Side-chain preferences of a nanobody directed at a SUKH-3 immunity protein

The starting design was a 123-residue nanobody that lay across the strands, a helix and neighbouring loops of its target, the SUKH-3 immunity protein of an Actinomycetes toxin-antitoxin system. The structures and binding effects described here, however plausible, were computed and not measured.

Target sequence: MTRAAATGYDGLSSRQPPESELRAFLRDCFALGDEELFVGHADRVTEALAAIPADARFAAFCTYREVSGHFAMAFDVGIEGRLAERVGRREFAVRLAACFATYVLYGDTEPPGLWSLIRPDGSHLLAALHEDDDRYLLDVVTAPLPDKPGVRVDESLWQVH

Starting nanobody: QLQLVESGGGLVQAGGSLRLSCTASGFGFIMGWFRQGPGKEREFVASIFWIVGITYYADSVKGRFTISRDNAKNTLYLQMNSLKSEDTAVYYCAAVDYFSISASYDPDEYDYWGKGTRVTVSS

Numbering runs sequentially along each chain, without an antibody scheme. Binder Phe27, Phe29 and Ile51 rested on the target's strands, while Val52, Ile54, Phe99 and Ile101 covered a hydrophobic patch around target Val45, Leu49 and Phe61. Binder residues 100 to 102 hydrogen-bonded to the backbone of target Ala54, and binder Asp97 and Asp111 both paired with target Arg3.

Round 1 tested G28P+F49I+D97N+S100A. Binder Gly28 and Phe49 had no lasting contacts, whereas Asp97 held target Arg3 and Ser100 bonded to target Ala54. Following these mutations, the complex showed severely impaired predicted binding. No reliable pose emerged, perhaps because two polar links were removed together, though no single mutation could be blamed.

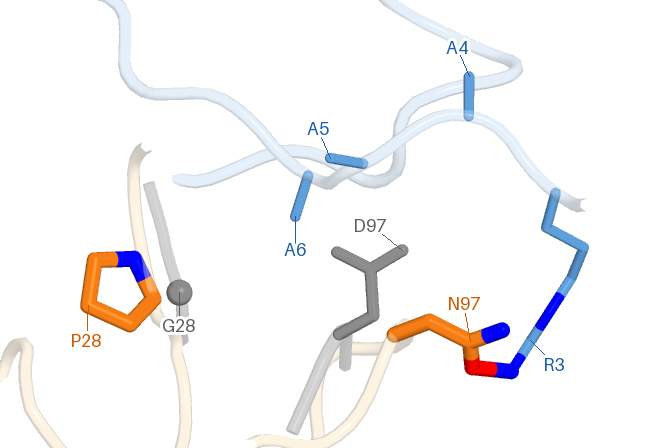
D97N and G28P near target Arg3 to Ala6, with old side chains gray, new ones orange and target residues blue. Dashes in these pictures mark polar contacts in a single prediction; the description keeps to bonds found in a majority of the models.

Round 2 made S100E alone, replacing the serine bonded to target Ala54. With this variant, binding was expected to increase, and it became the working design. Glu100 gave up the hydrogen bond and lay against target Asp55, a meeting of like charges that does not readily explain the gain.

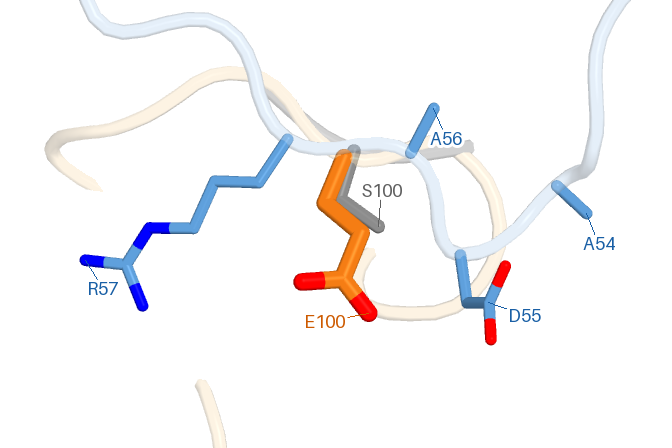
S100E beside target Ala54 to Arg57.

Round 3 introduced V52L, where the valine touched target Val45 and Phe61. Modelled affinity fell far below that of the working design. Leucine kept both partners, but binder Phe27 lost target Gly78, suggesting that the longer side chain nudged the binder out of position.

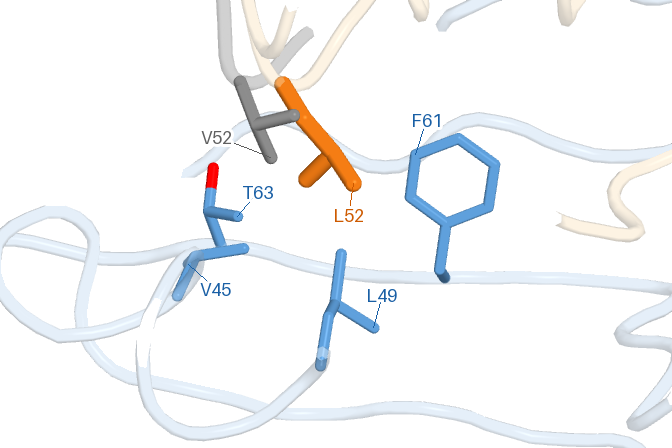
V52L among target Val45, Leu49, Phe61 and Thr63.

In round 4, I51T altered an isoleucine that grazed target Phe61, Thr63 and Asp76 to Gly78. The mutation yielded a binder predicted to be looser. Threonine no longer reached target Val77 or Gly78, and although binder Asp97 gained target Ala6, the smaller, more polar residue probably covered the strands less well.

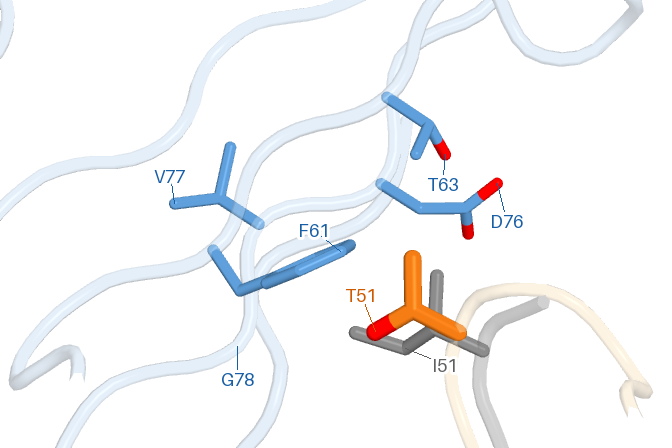
I51T facing target Phe61, Thr63 and Asp76 to Gly78.

Round 5 applied D111N to one of the aspartates paired with target Arg3. As a result, predicted affinity was gained, and the mutation joined S100E in the working design. Asn111 only brushed the arginine, while binder Asp97 settled against it and binder Ile51 against target Phe61. One acidic partner may have been enough for Arg3.

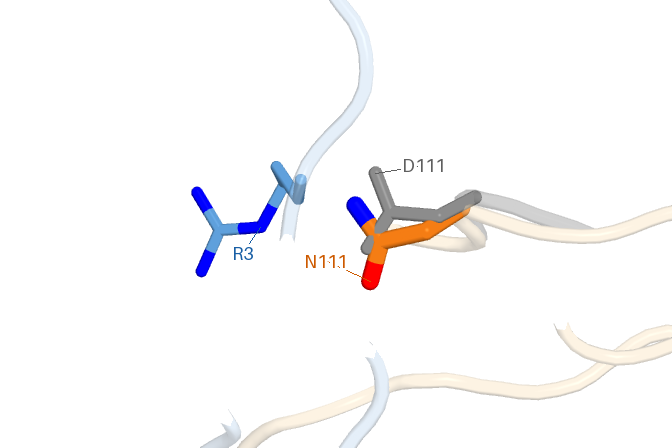
D111N next to target Arg3.

Round 6 examined Y98E, at a tyrosine resting against target Arg57 and Glu80. Following the mutation, the computed complex showed greatly impaired binding and had no dependable pose. Loss of the ring's broad surface, along with repulsion from Glu80, may have outweighed any attraction to Arg57.

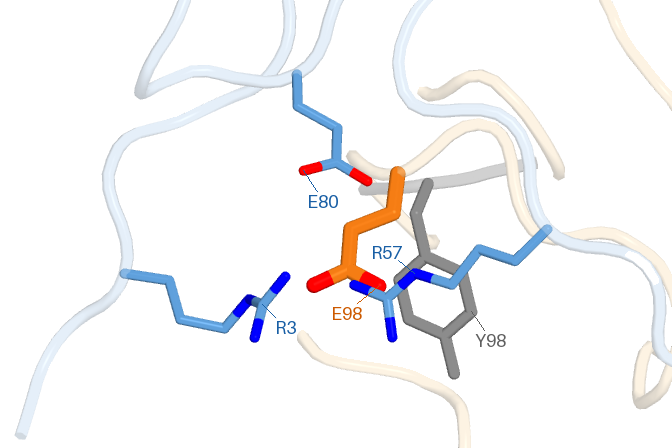
Y98E laid onto the earlier design's pose, with target Arg3, Arg57 and Glu80.

Round 7 tried I101P, where isoleucine touched target Ala54 and shared a backbone hydrogen bond with it. Binding was expected to decrease sharply. Proline kept the contact but, having no amide hydrogen, lost the bond, which was probably part of the cost. Binder Ile51 also left target Phe61, and new links from binder Phe49 to target Leu49 and binder Glu100 to target Arg57 did not compensate.

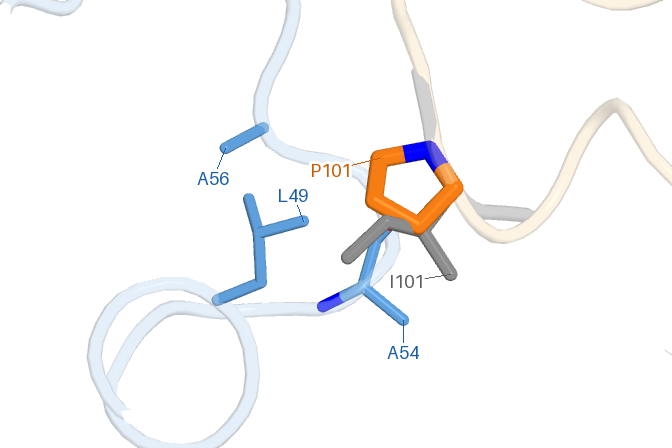
I101P beside target Leu49, Ala54 and Ala56.

In round 8, F27E replaced the ring lying over target Ala6, Thr7, Gly8 and Gly78. Predicted affinity dropped steeply relative to the working design, and the binder could not be placed with confidence. These small residues likely offer a flat surface suited to a ring, with little to satisfy a buried charge.

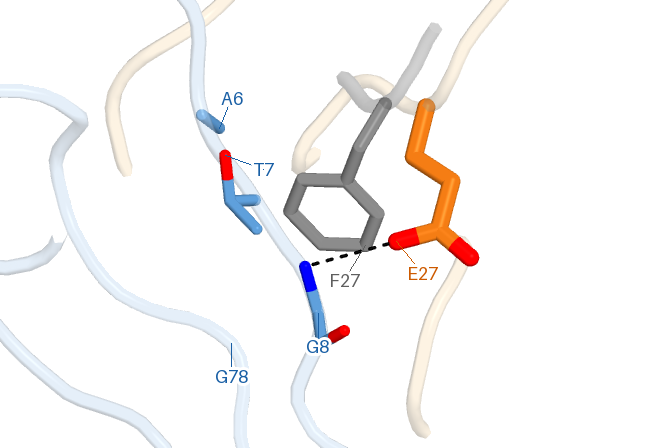
F27E over target Ala6, Thr7, Gly8 and Gly78.

Round 9 made V52Y at the valine against target Val45 and Phe61. This yielded a much looser binder in the prediction. Tyrosine retained both contacts, and both it and binder Ile101 reached target Leu49. The added contacts did not help, and as with leucine the side chain may simply have been too large.

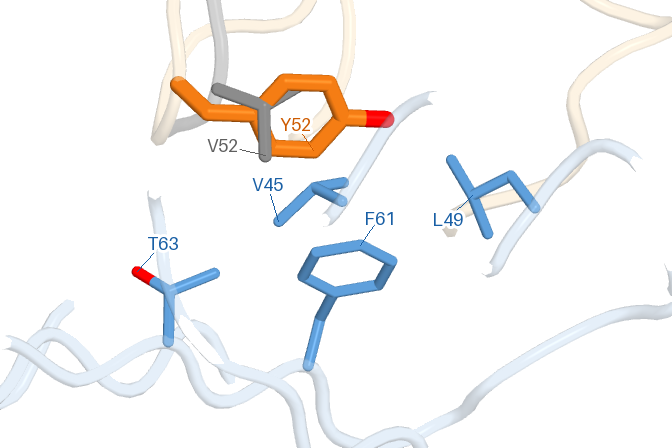
V52Y among target Val45, Leu49, Phe61 and Thr63.

Round 10 returned with F27N to the ring covering target Ala6 to Gly8 and Gly78. Much predicted affinity was lost as a result. Asparagine merely skimmed target Ala5 to Gly8, binder Ile51 slipped from target Phe61, and binder Ser102 lost a bond to target Ala54. Since a neutral replacement also fared badly, the missing ring seemed to matter beyond any effect of charge.

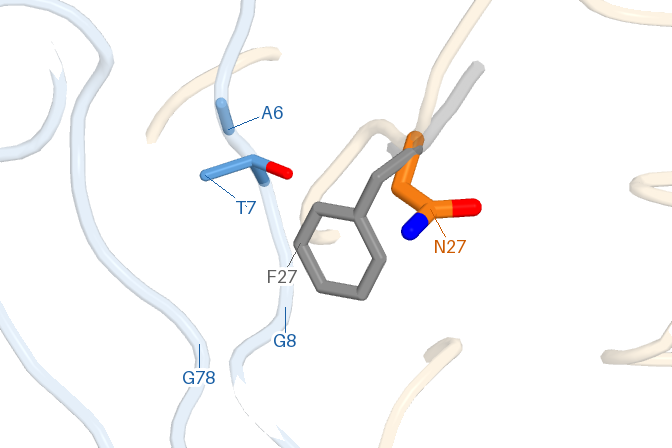
F27N over target Ala6, Thr7, Gly8 and Gly78.

Round 11 placed I101N at the isoleucine that touched and bonded to target Ala54. Following this change, the modelled complex showed strongly impaired binding. Yet Asn101 kept that bond and added others to the backbone of target Leu49, Ile52, Pro53 and Ala56. The contacts do not explain the loss, though burying an amide may have cost more than its bonds repaid.

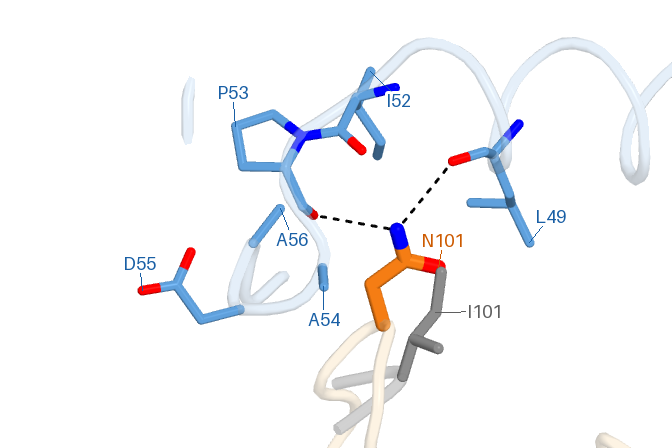
I101N with target Leu49 and Ile52 to Ala56.

Round 12 combined G28S+F49L+V52T+N111Y. Binder Gly28 and Phe49 lacked stable partners, Val52 touched target Val45 and Phe61, and Asn111 grazed target Arg3. Binding was expected to increase, and all four mutations entered the working design. Ser28 stayed free, binder Leu49 brushed target Leu49, and Thr52, close to valine in shape, preserved its contacts. Tyr111 lay against Arg3, which packed less closely with binder Asp97 but kept the salt bridge, and binder Ile101 regained target Leu49. Tyrosine against arginine is a plausible source of the gain, but no mutation was isolated.

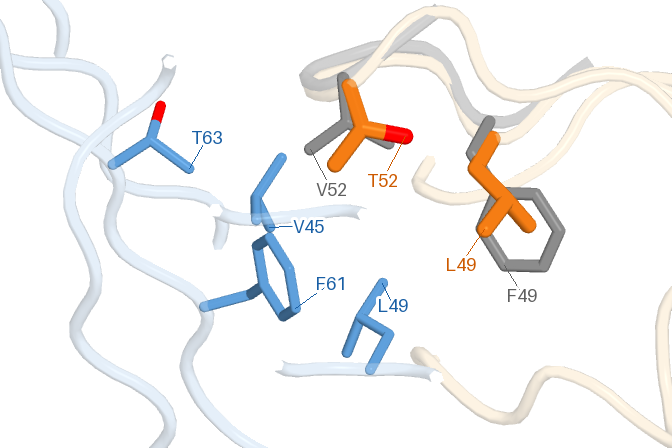
V52T and F49L near target Val45, Leu49, Phe61 and Thr63.

In round 13, E100A shortened the glutamate beside target Asp55. Computed affinity decreased greatly, and no trustworthy pose remained. Alanine offers neither serine's hydroxyl nor glutamate's reach, so this position may need a polar side chain.

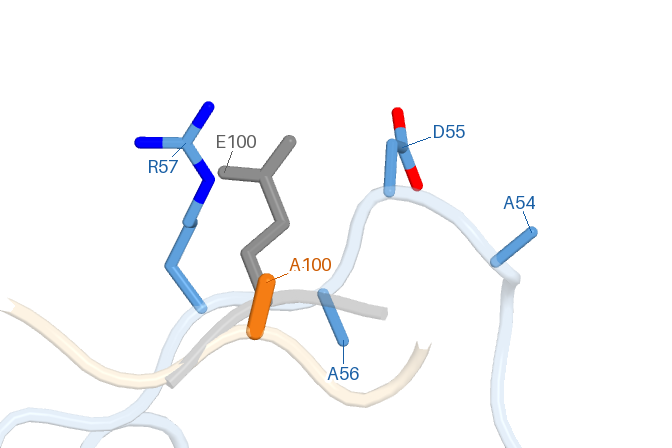
E100A beside target Ala54 to Arg57.

Round 14 tested I51M+D97G+F99L+Y112N. Binder Ile51 touched target Phe61 and Thr63, Asp97 paired with target Arg3, and Tyr112 grazed target Arg3 to Ala5. Binder Phe99 nestled among target Leu49, Phe58 and Phe61, with a backbone bond to Phe58. The set yielded a far looser predicted binder with no settled pose. Removing the salt bridge and the Phe99 ring was a likely cause, though the effects could not be separated.

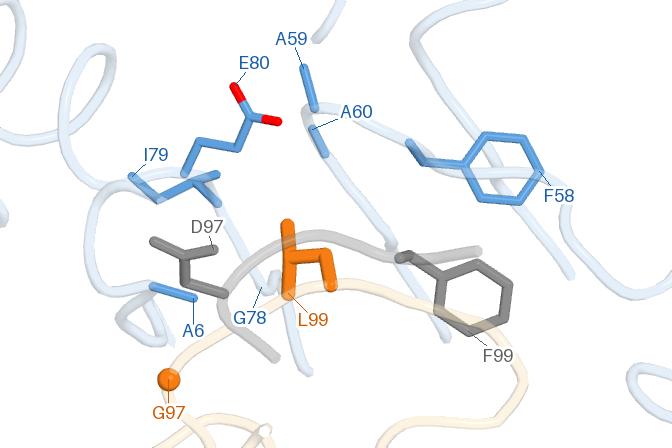
F99L and D97G with target Ala6, Phe58 to Ala60 and Gly78 to Glu80.

Round 15 applied D97P to the remaining acidic partner of target Arg3. As a result, modelled affinity was lost. Proline still touched the arginine but could not pair with its charge, suggesting that the salt bridge contributed, although a stiffer backbone may also have mattered.

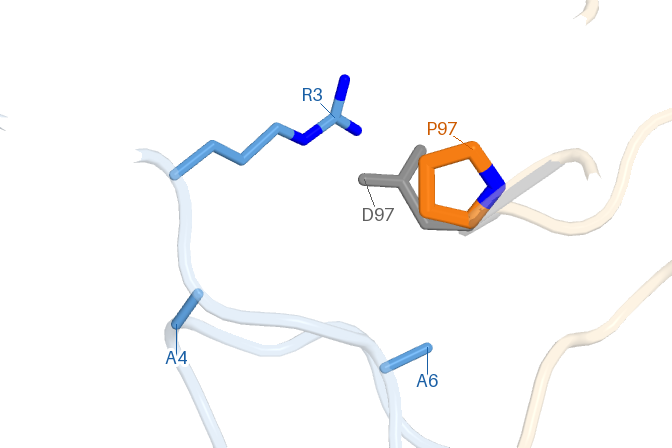
D97P near target Arg3, Ala4 and Ala6.

Round 16 combined F29M+D97P+F99V+I101L. Binder Phe29 spanned target Ala6, Phe61 and Gly78 to Glu80, Asp97 held target Arg3, Phe99 filled the hydrophobic patch, and Ile101 touched target Leu49 and Ala54. Following these mutations, predicted binding was heavily impaired. Met29 and Val99 retained only target Phe61, Pro97 met target Ala6, and Leu101 kept just its backbone bond, while binder Ser102 loosened its hold on Ala54. This general thinning of the interface probably explained the loss.

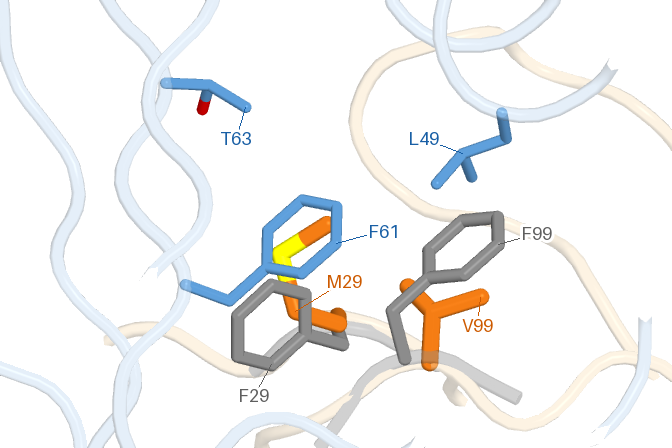
F29M and F99V near target Leu49, Phe61 and Thr63, with the old binder laid onto the new pose.

The best design overall was that of round 12, carrying G28S+F49L+V52T+S100E+D111Y relative to the start. It was predicted to bind far better than the starting nanobody, with a confidently modelled interface.

Final nanobody: QLQLVESGGGLVQAGGSLRLSCTASGFSFIMGWFRQGPGKEREFVASILWITGITYYADSVKGRFTISRDNAKNTLYLQMNSLKSEDTAVYYCAAVDYFEISASYDPDEYYYWGKGTRVTVSS

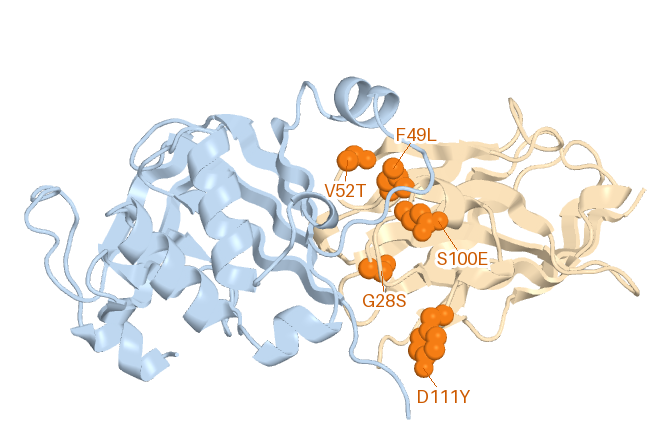
The final complex, with the target pale blue, the binder pale orange and side chains that differ from the start as orange spheres.

Against this target, the predictions favored aromatic rings at binder position 27, over the small strand residues, and at 98, against target Arg57 and Glu80. Binder Phe29 and Phe99 also appeared central, although they were changed only in combinations. The preferred binder had isoleucine at 51 and 101, intact backbone bonds to target Ala54, a small branched residue at 52 and glutamate at 100. Target Arg3 was best served by aspartate at binder position 97 and a neutral residue at 111. The predictions disfavored bulk at 52, alanine at 100, proline at 97 or 101, and the smaller polar or charged replacements tried at 27, 51, 98 and 101, even where they added hydrogen bonds.